# Redesigning an antibody Fv against YbeY

The target was YbeY from Eubacteriales, an endoribonuclease of a family involved in ribosomal RNA maturation.

Target sequence: MTLFIENELEEAVPEEVRAWMEASVQAVCDYVECPYDYEVGITVTDNAGIRELNLEHRGKDTPTDVLSFPMTAYPEPGDFALLEEDTEAFNPDTGELVLGDMVLSLEKAKEQAEDYGHSLEREVSFLVVHSMLHLFGYDHEEPRQEERMLQAQKEVLARMGVGR

The starting antibody Fv: VH: EVQLVESGGGLVQPGRSLRLSCTTSGFTFGQSIMSWFRQAPGKGLEWVGFILLEVIGETAEYAAFVKGRFTISRDDSRSIAYLQMTSLKPEDTAVYYCSRQGYLDREKHYWGQGTLVTVSS VL: DILMTQTPLSLSVTPGQPASISCKSSQSRLKKNGYNKYYWYLQKPGQSPQLLIYENTNPASGVPERFSGSGSGTDFTLKIRRVEAEDVGVYYCMQHRGAVYTFGQGTKVEIK

This is the structural model for those sequences.
Amino acid sequence: MTLFIENELEEAVPEEVRAWMEASVQAVCDYVECPYDYEVGITVTDNAGIRELNLEHRGKDTPTDVLSFPMTAYPEPGDFALLEEDTEAFNPDTGELVLGDMVLSLEKAKEQAEDYGHSLEREVSFLVVHSMLHLFGYDHEEPRQEERMLQAQKEVLARMGVGR
Amino acid sequence: EVQLVESGGGLVQPGRSLRLSCTTSGFTFGQSIMSWFRQAPGKGLEWVGFILLEVIGETAEYAAFVKGRFTISRDDSRSIAYLQMTSLKPEDTAVYYCSRQGYLDREKHYWGQGTLVTVSS
Amino acid sequence: DILMTQTPLSLSVTPGQPASISCKSSQSRLKKNGYNKYYWYLQKPGQSPQLLIYENTNPASGVPERFSGSGSGTDFTLKIRRVEAEDVGVYYCMQHRGAVYTFGQGTKVEIK
């Protein structure tokens, strides 16, 4: 597993936050039973930075908490069968499956943890798990897809032991 | 189509209990923050409390003037939120609304039509 | 406790003219990062409330572009660029910080 963390904040990303992100990435990959070594990027930014990206990519001039940019389209969530034939899905230098990238506003995560009275660990873990499931082809545009994604989020977070 | 339907309101004597239900459809209940608000006749809006998603910890929070008397709960399998009210007072007389906000789709707020609770001798 | 003061309490507007409603919080202190969040609701006659603006400036789903929210700190404003007949009702601002939710007293908007 190769996790790239790019920091756009003036302050360093705290080591505990880095650890929560890594644990969440690993937990989702274990849950979907990814058969490949993989790489994924996380850009840590603030509300202003993610607002700019949200406008550019979704046409919404609002801050958000996380944006997901999958590199691979899956026929079904977590279905790796066709990837054996898709050499462009893999990094030619490392052989790792390129999952894609996410952008997380640590500022928004802190706000939401305070608003709802739970730990920053829980909030960061939930957002990274949510985004990672998107990178593996989960979606919430239709009710069945939304329920499947909700169940996956619940199962991953339970396995991590990140409860109240 | 999105629906939130409050039920269980009515006339009740002071000191008694009443349970309100909010039956929902048309959105993913499990990704929803469920809230209760109230409006006394001819008065403004007041927040009563909310309950978080099960996946985030399912914590409930309450306005100070109802804390210890009201309890919010949820049944995700039936897509129902509840407001259990005890030790009711005349000043609890109001139309009670349930409301849904998505945890990740915050632009989507839905309100029910309300149910009247009258606390009177 | 936080007090939310709306001005004006009543507004009579000619159709097509702008309207502006101010909301001020008694809480003058902002914590790190300014996590106070403001909301605007409209309650049309005989209806339940509906959200117009969430988290300071963001329009709720389906809200017409003529509605906008602005402000910072303890002073927030809802603007209606061109008031229409369907915009009549009582407008409420609401602030929440953590689990504390406080509504203003309301502003009744009528067509003149």

The site was largely helical. An acidic stretch containing E111, E114 and D115 led through Y116 into a short loop at G117 and H118. Beyond it lay R122, E123, F126 and H130, and a further helical stretch carried E146, L150 and K154.

All structures and outcomes here are predictions from a structural model, plausible but not verified by experiment. Each variant was compared with the parent sequence, meaning the best design up to that point. Antibody residues are marked VH or VL and numbered sequentially along each chain; unmarked residues belong to the target.

## 1. VH position 52

The first change was L to N at VH position 52, in CDR-H2, where the leucine had rested against Y116. It was predicted to be beneficial, and the variant became the parent sequence.

The asparagine hydrogen-bonded to H118 and to the backbone of Y116. This loop offered polar partners that a leucine could not satisfy, which probably explains why a small amide suited it better.

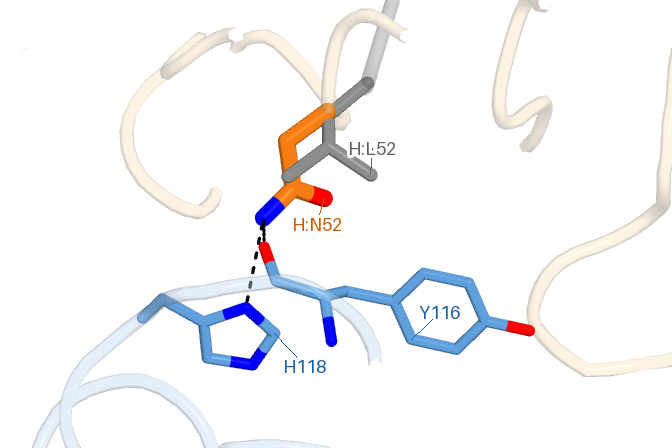
VH L to N at position 52 beside Y116 and H118, with the old side chain gray, the new one orange and target residues blue. Dashes in these pictures mark polar contacts in a single prediction; a bond that most other predictions lack is treated as absent in the text.

## 2. VH positions 56 and 103

This variant combined I to V at VH position 56 with Y to D at VH position 103, in CDR-H3. Both old residues had packed against H118 and F126; the tyrosine also lay on Y116 and hydrogen-bonded to H118 and E123. The pair was predicted to be severely damaging and was dropped.

The model could no longer place the antibody with confidence. Removing an aromatic ring and introducing a negative charge near E123 was a plausible cause, although the two changes were not separated here.

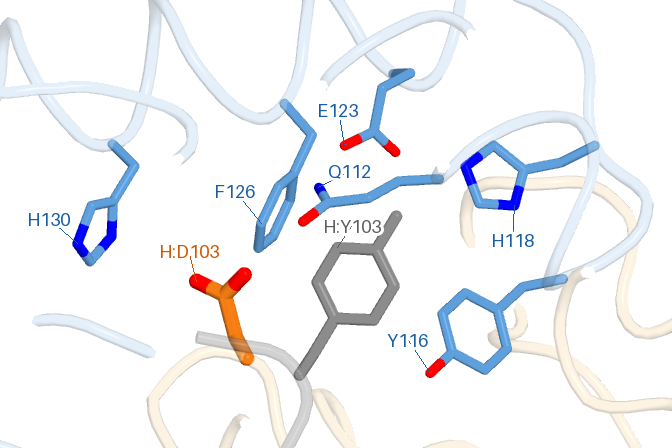
VH Y to D at position 103, laid onto the parent's pose, with Y116, H118, E123 and F126.

## 3. VL positions 33 and 98

The changes were N to Y at VL position 33, in CDR-L1, and G to T at VL position 98, in CDR-L3. The asparagine had made no consistent contact, and the glycine only grazed E114 and D115. Predicted affinity was essentially unchanged, so the parent sequence stayed.

The tyrosine leaned on K110 and made a backbone hydrogen bond to E114, while the threonine remained marginal. VL K31 gained a salt bridge to D115, but VL Y35 and VL K37 lost their packing on E111, so gains and losses may have cancelled.

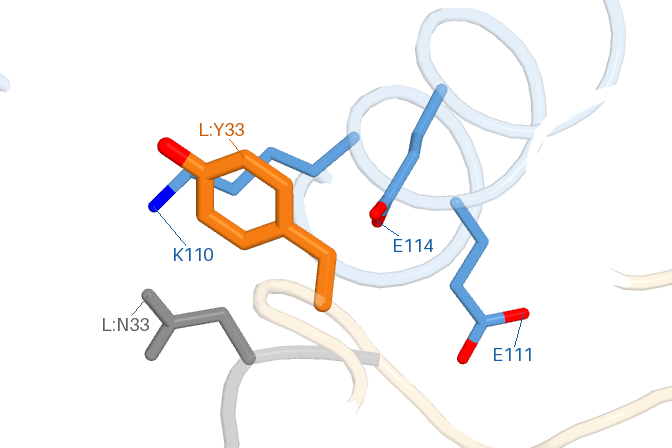
VL N to Y at position 33, with K110, E111 and E114.

## 4. VH position 55 and VL position 99

Here V to I at VH position 55 accompanied A to L at VL position 99. The valine had sat against F126, K154 and L157, whereas the alanine scarcely reached E114 and D115. The combination was predicted to be neutral and was not kept.

The isoleucine retained F126 and K154 but not L157, and the leucine reached Y116. The added bulk seemed to redistribute the packing without improving it.

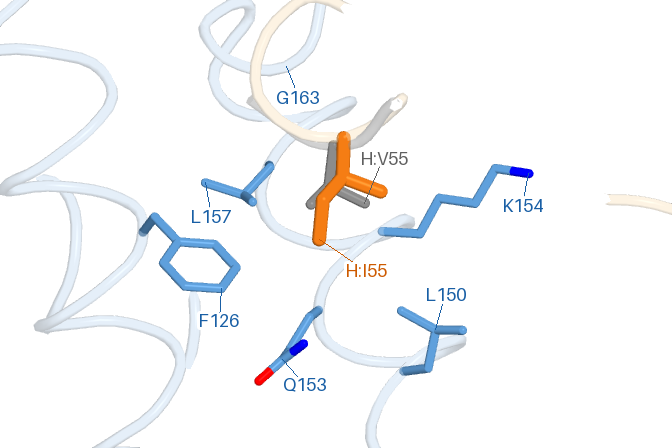
VH V to I at position 55, with F126, K154 and L157.

## 5. VH position 56

Next, I to V at VH position 56 was tried alone, shortening a side chain that lay against H118 and F126. Predicted affinity was lower, and the isoleucine stayed.

The valine still touched both residues and made a backbone hydrogen bond to R122, but with one carbon fewer it probably filled the space less well. The loss was smaller than in variant 2, suggesting that the aspartate there had done additional harm.

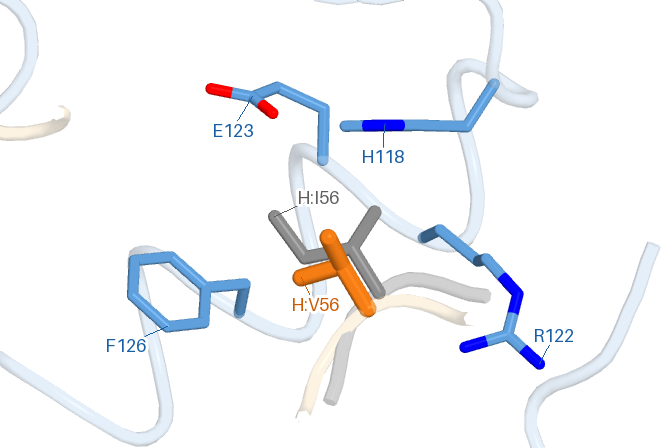
VH I to V at position 56, with H118, R122 and F126.

## 6. VH position 55

The change V to G at VH position 55 removed the side chain lying among F126, K154 and L157. This was predicted to be strongly deleterious and was discarded.

No reliable pose emerged. Glycine would leave this nonpolar patch uncovered and make the CDR-H2 backbone more flexible, and either effect could account for the result.

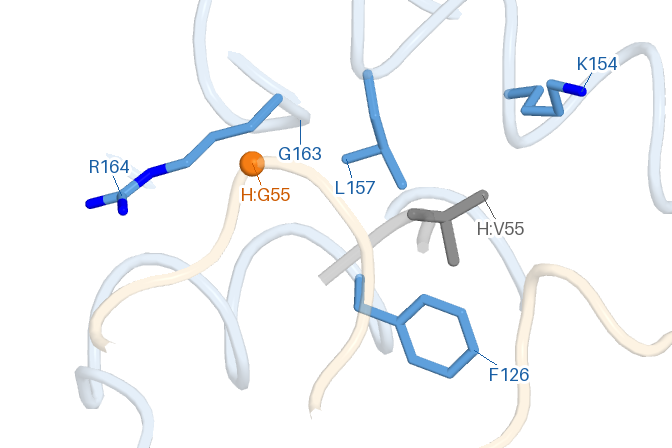
VH V to G at position 55, superimposed on the parent's pose, with F126, K154 and L157.

## 7. VH position 103 and VL positions 35 and 98

Three changes came together: Y to L at VH position 103, Y to H at VL position 35 and G to P at VL position 98. The VH tyrosine had engaged Y116, H118, E123 and F126, the VL tyrosine had rested on E111, and the glycine had brushed E114 and D115. Predicted affinity fell sharply, and none was retained.

The leucine kept Y116 and F126 but could not hydrogen-bond to H118 or E123. The histidine made no lasting contact, and the proline met E114. As in variant 2, losing VH Y103 was a likely cause, though not an isolated one.

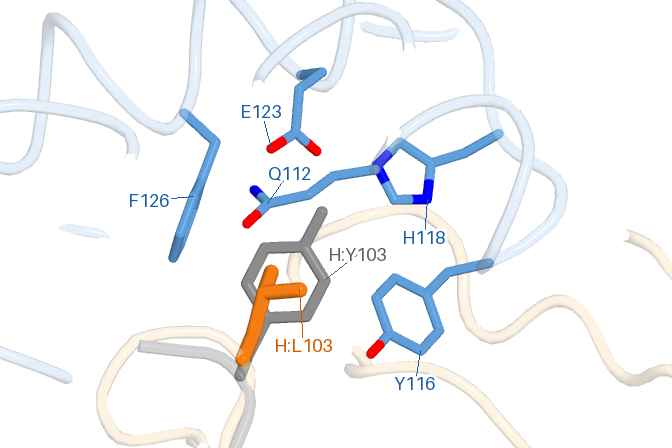
VH Y to L at position 103, with Y116, H118, E123 and F126.

## 8. VH position 56

With I to L at VH position 56, the residue against H118 and F126 kept its size and changed its branching. The change was predicted to be advantageous and entered the parent sequence.

The leucine packed against R122 as well as both earlier partners. Branching farther from the backbone probably placed its methyl groups where neither isoleucine nor valine could put them.

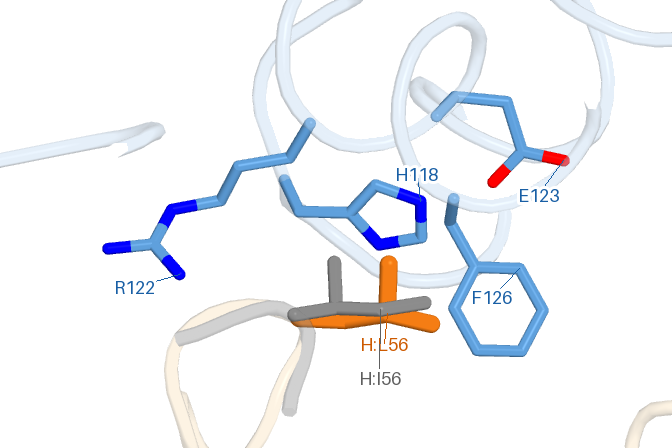
VH I to L at position 56, with H118, R122 and F126.

## 9. VH position 31 and VL positions 96 and 98

This variant carried Q to S at VH position 31, in CDR-H1, with H to K at VL position 96 and G to Y at VL position 98. The glutamine had touched L150, the histidine had lain against D115 and Y116, and the glycine sat at the fringe of E114 and D115. The set was predicted to be damaging and was left behind.

The serine hydrogen-bonded to E146, the lysine stayed on D115 and hydrogen-bonded to Y116, and the tyrosine met E114. VH R106 traded its packing on Y116 for a salt bridge to D65. These contacts did not clearly explain the loss.

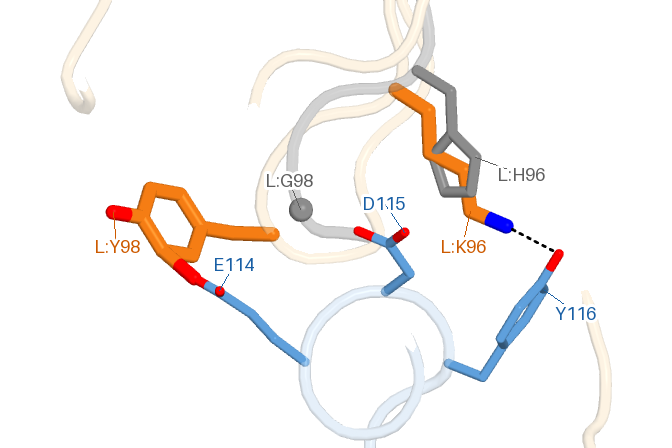
VL H to K at position 96 and G to Y at position 98, with E114, D115 and Y116.

## 10. VH positions 28 and 31

Both changes lay in CDR-H1: T to V at VH position 28 and Q to N at VH position 31. The threonine had packed against and hydrogen-bonded to E146, and the glutamine had touched L150. Predicted affinity was higher, and both were carried forward.

The valine lay across E146 and E147, while the asparagine took over the hydrogen bond to E146. Dividing the packing and polar roles this way may have suited the helix, but neither change could be credited alone.

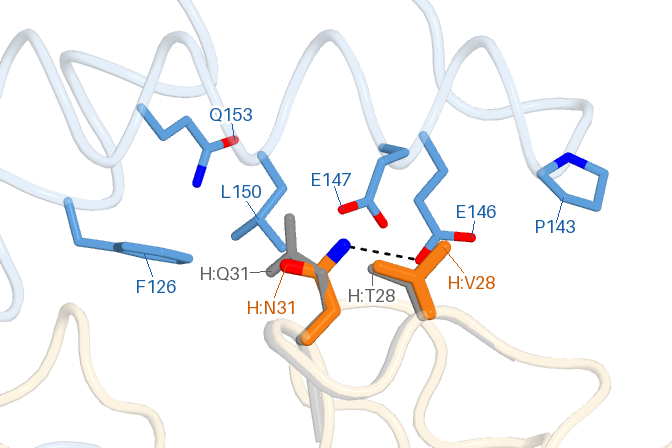
VH T to V at position 28 and Q to N at position 31, with E146, E147 and L150.

## 11. VH position 33

The change I to V at VH position 33 trimmed a CDR-H1 side chain resting on Y116. It was predicted to be tolerated, with no clear gain, and the isoleucine remained.

The valine still reached Y116, and VH T59 picked up contacts with G117 and the Y116 backbone. The extra carbon apparently mattered less here than at VH position 56.

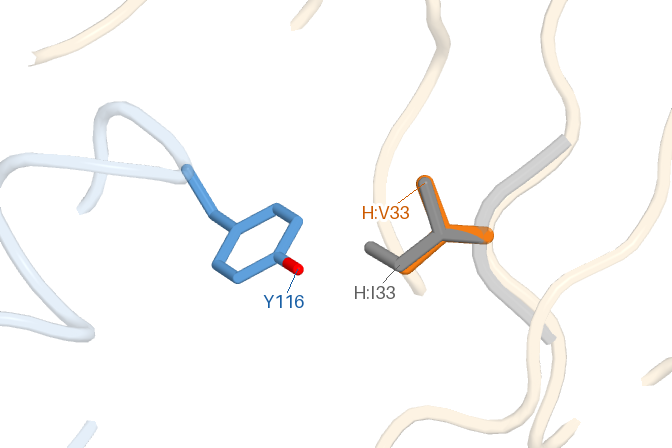
VH I to V at position 33, beside Y116.

## 12. VH position 55 and VL positions 98 and 99

This time V to I at VH position 55 was combined with G to L at VL position 98 and A to T at VL position 99. The valine had packed on F126 and K154, with a backbone hydrogen bond to R122; the two VL residues had only skimmed E114 and D115. Together the changes were predicted to be beneficial, and all three joined the parent sequence.

The isoleucine covered F126, K154 and L157. The leucine lay against E114, and both new VL residues made backbone hydrogen bonds to D115. Since the same isoleucine had been part of neutral variant 4, a better-seated CDR-L3 was an attractive explanation, although the partner changes and parent both differed.

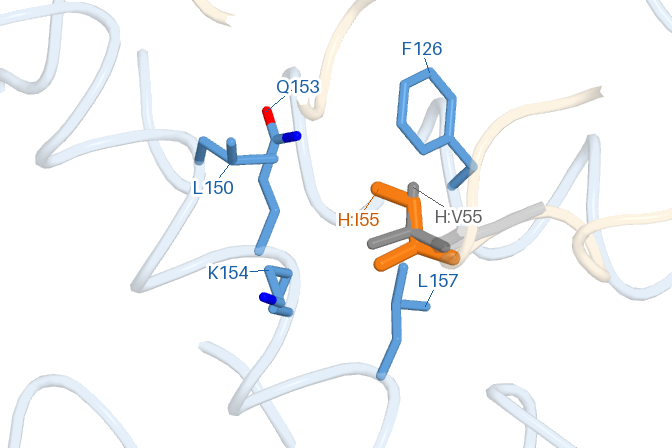
VH V to I at position 55, with F126, K154 and L157.

## 13. VH positions 53 and 56

The changes were L to S at VH position 53, which had no persistent target contact, and L to Y at VH position 56, which lay against H118, R122 and F126. Predicted affinity was much lower, and both leucines stayed.

The serine remained off the target. The tyrosine kept the leucine's partners and added a hydrogen bond to E123, but VH N52 lost its bond to H118 and VH T59 its bond to the G117 backbone. The larger ring may have displaced its neighbours, or the serine may have weakened the loop's internal support.

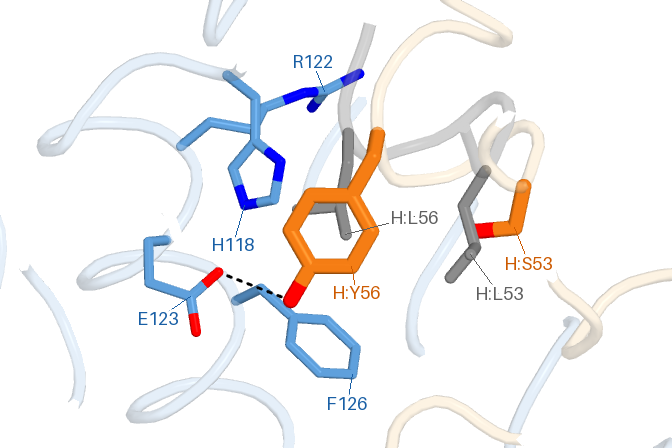
VH L to Y at position 56 and L to S at position 53, with H118, R122, E123 and F126.

## 14. VH position 32 and VL position 57

This variant paired S to N at VH position 32 with T to S at VL position 57, in CDR-L2. Neither old residue had consistently touched the target. The pair was predicted to be neutral and was not adopted.

The new residues also stayed clear of the target, and a few polar contacts shifted elsewhere. Modest changes outside the contact surface presumably had little to act on.

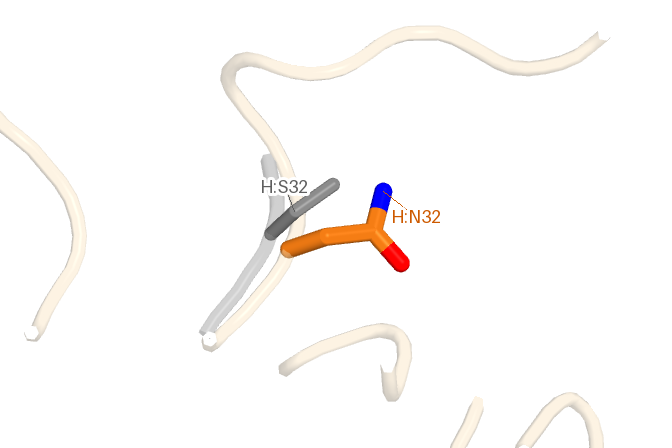
VH S to N at position 32, with no target residue near enough to be drawn.

## 15. VL positions 96 and 101

In CDR-L3, H to V at VL position 96 came with Y to R at VL position 101. The histidine had packed on D115 and Y116 and hydrogen-bonded to the D115 backbone; the tyrosine had only brushed Y116. Predicted affinity was about the same, and the parent sequence stood.

The valine kept only the packing on D115, while the arginine supplied a hydrogen bond to that residue's backbone. One donor may simply have stood in for another.

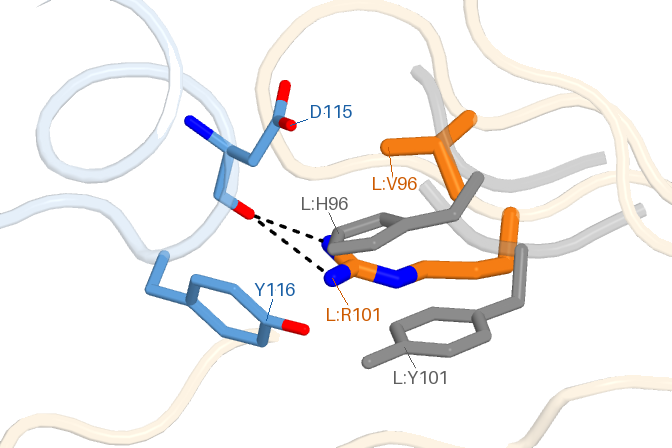
VL H to V at position 96 and Y to R at position 101, with D115 and Y116.

## 16. VH position 28

The change V to N at VH position 28 replaced the side chain lying across E146 and E147. It was predicted to be deleterious, so the valine was retained.

The asparagine touched E146 and L150, but lost E147 and formed no hydrogen bond to the target. A compact, branched side chain probably fitted the nonpolar stems of the glutamates better than an amide did.

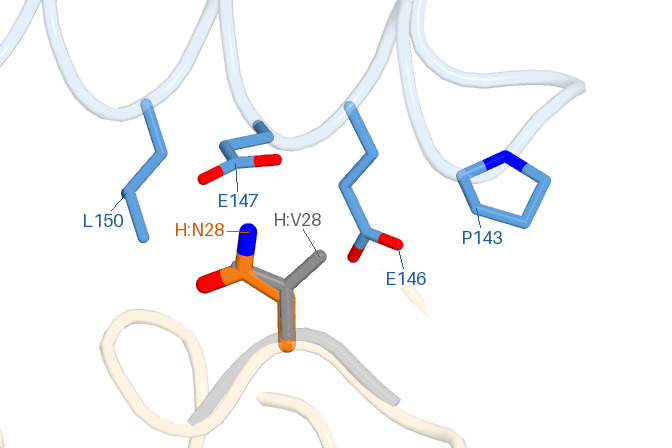
VH V to N at position 28, with E146, E147 and L150.

## 17. VH position 33

The change I to V at VH position 33, against Y116, was repeated in the newer parent sequence. Predicted affinity again showed no clear difference, and the change was not kept.

The valine preserved the Y116 contact. As in variant 11, either branched aliphatic residue seemed sufficient.

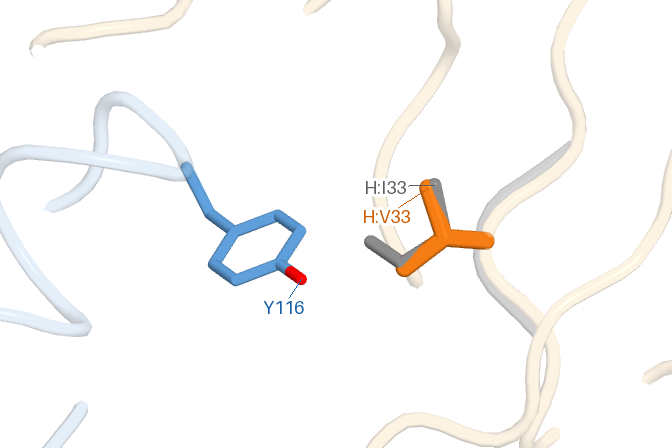
VH I to V at position 33, next to Y116.

## The best design

Variant 12 was the best overall, with a confidently modelled interface and much higher predicted affinity than the starting Fv. It carried VH V28, N31, N52, I55 and L56, together with VL L98 and T99.

Its sequence: VH: EVQLVESGGGLVQPGRSLRLSCTTSGFVFGNSIMSWFRQAPGKGLEWVGFINLEILGETAEYAAFVKGRFTISRDDSRSIAYLQMTSLKPEDTAVYYCSRQGYLDREKHYWGQGTLVTVSS VL: DILMTQTPLSLSVTPGQPASISCKSSQSRLKKNGYNKYYWYLQKPGQSPQLLIYENTNPASGVPERFSGSGSGTDFTLKIRRVEAEDVGVYYCMQHRLTVYTFGQGTKVEIK

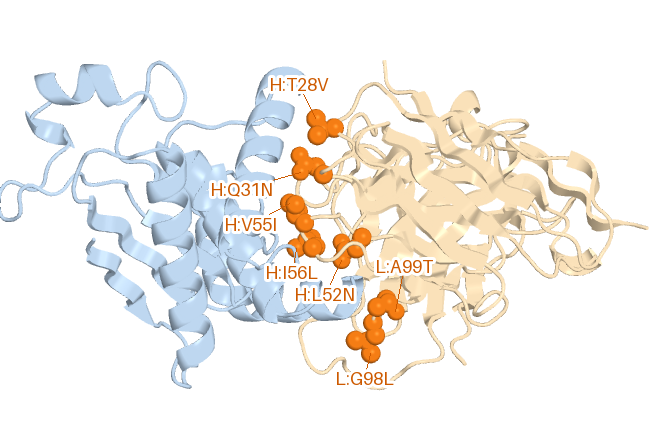
The whole final complex, with the target pale blue, the antibody pale orange and side chains that differ from the start as orange spheres.

## What the target wanted from a binder

The predictions favored a close fit around Y116, H118 and F126. Tyrosine at VH position 103 combined ring packing with hydrogen bonds to H118 and E123, and asparagine at VH position 52 satisfied polar groups at Y116 and H118. The F126 surface suited medium-sized aliphatic residues: leucine at VH position 56, and valine or isoleucine at VH position 55. Either of the latter two also served at VH position 33.

At the edges, the model favored VH V28 paired with VH N31 against E146 and E147. The acidic stretch was met by salt bridges from VL K31 and VL K37, which were never varied, and by backbone hydrogen bonds from VL L98 and VL T99, whose benefit appeared only in combination.

The predictions argued against glycine at VH position 55, valine at VH position 56 and asparagine at VH position 28. Replacing VH Y103 or putting tyrosine at VH position 56 also looked risky, though neither was tested alone. An added hydrogen bond did not by itself raise predicted affinity; the favored changes generally preserved the central packing while refining the fit around it.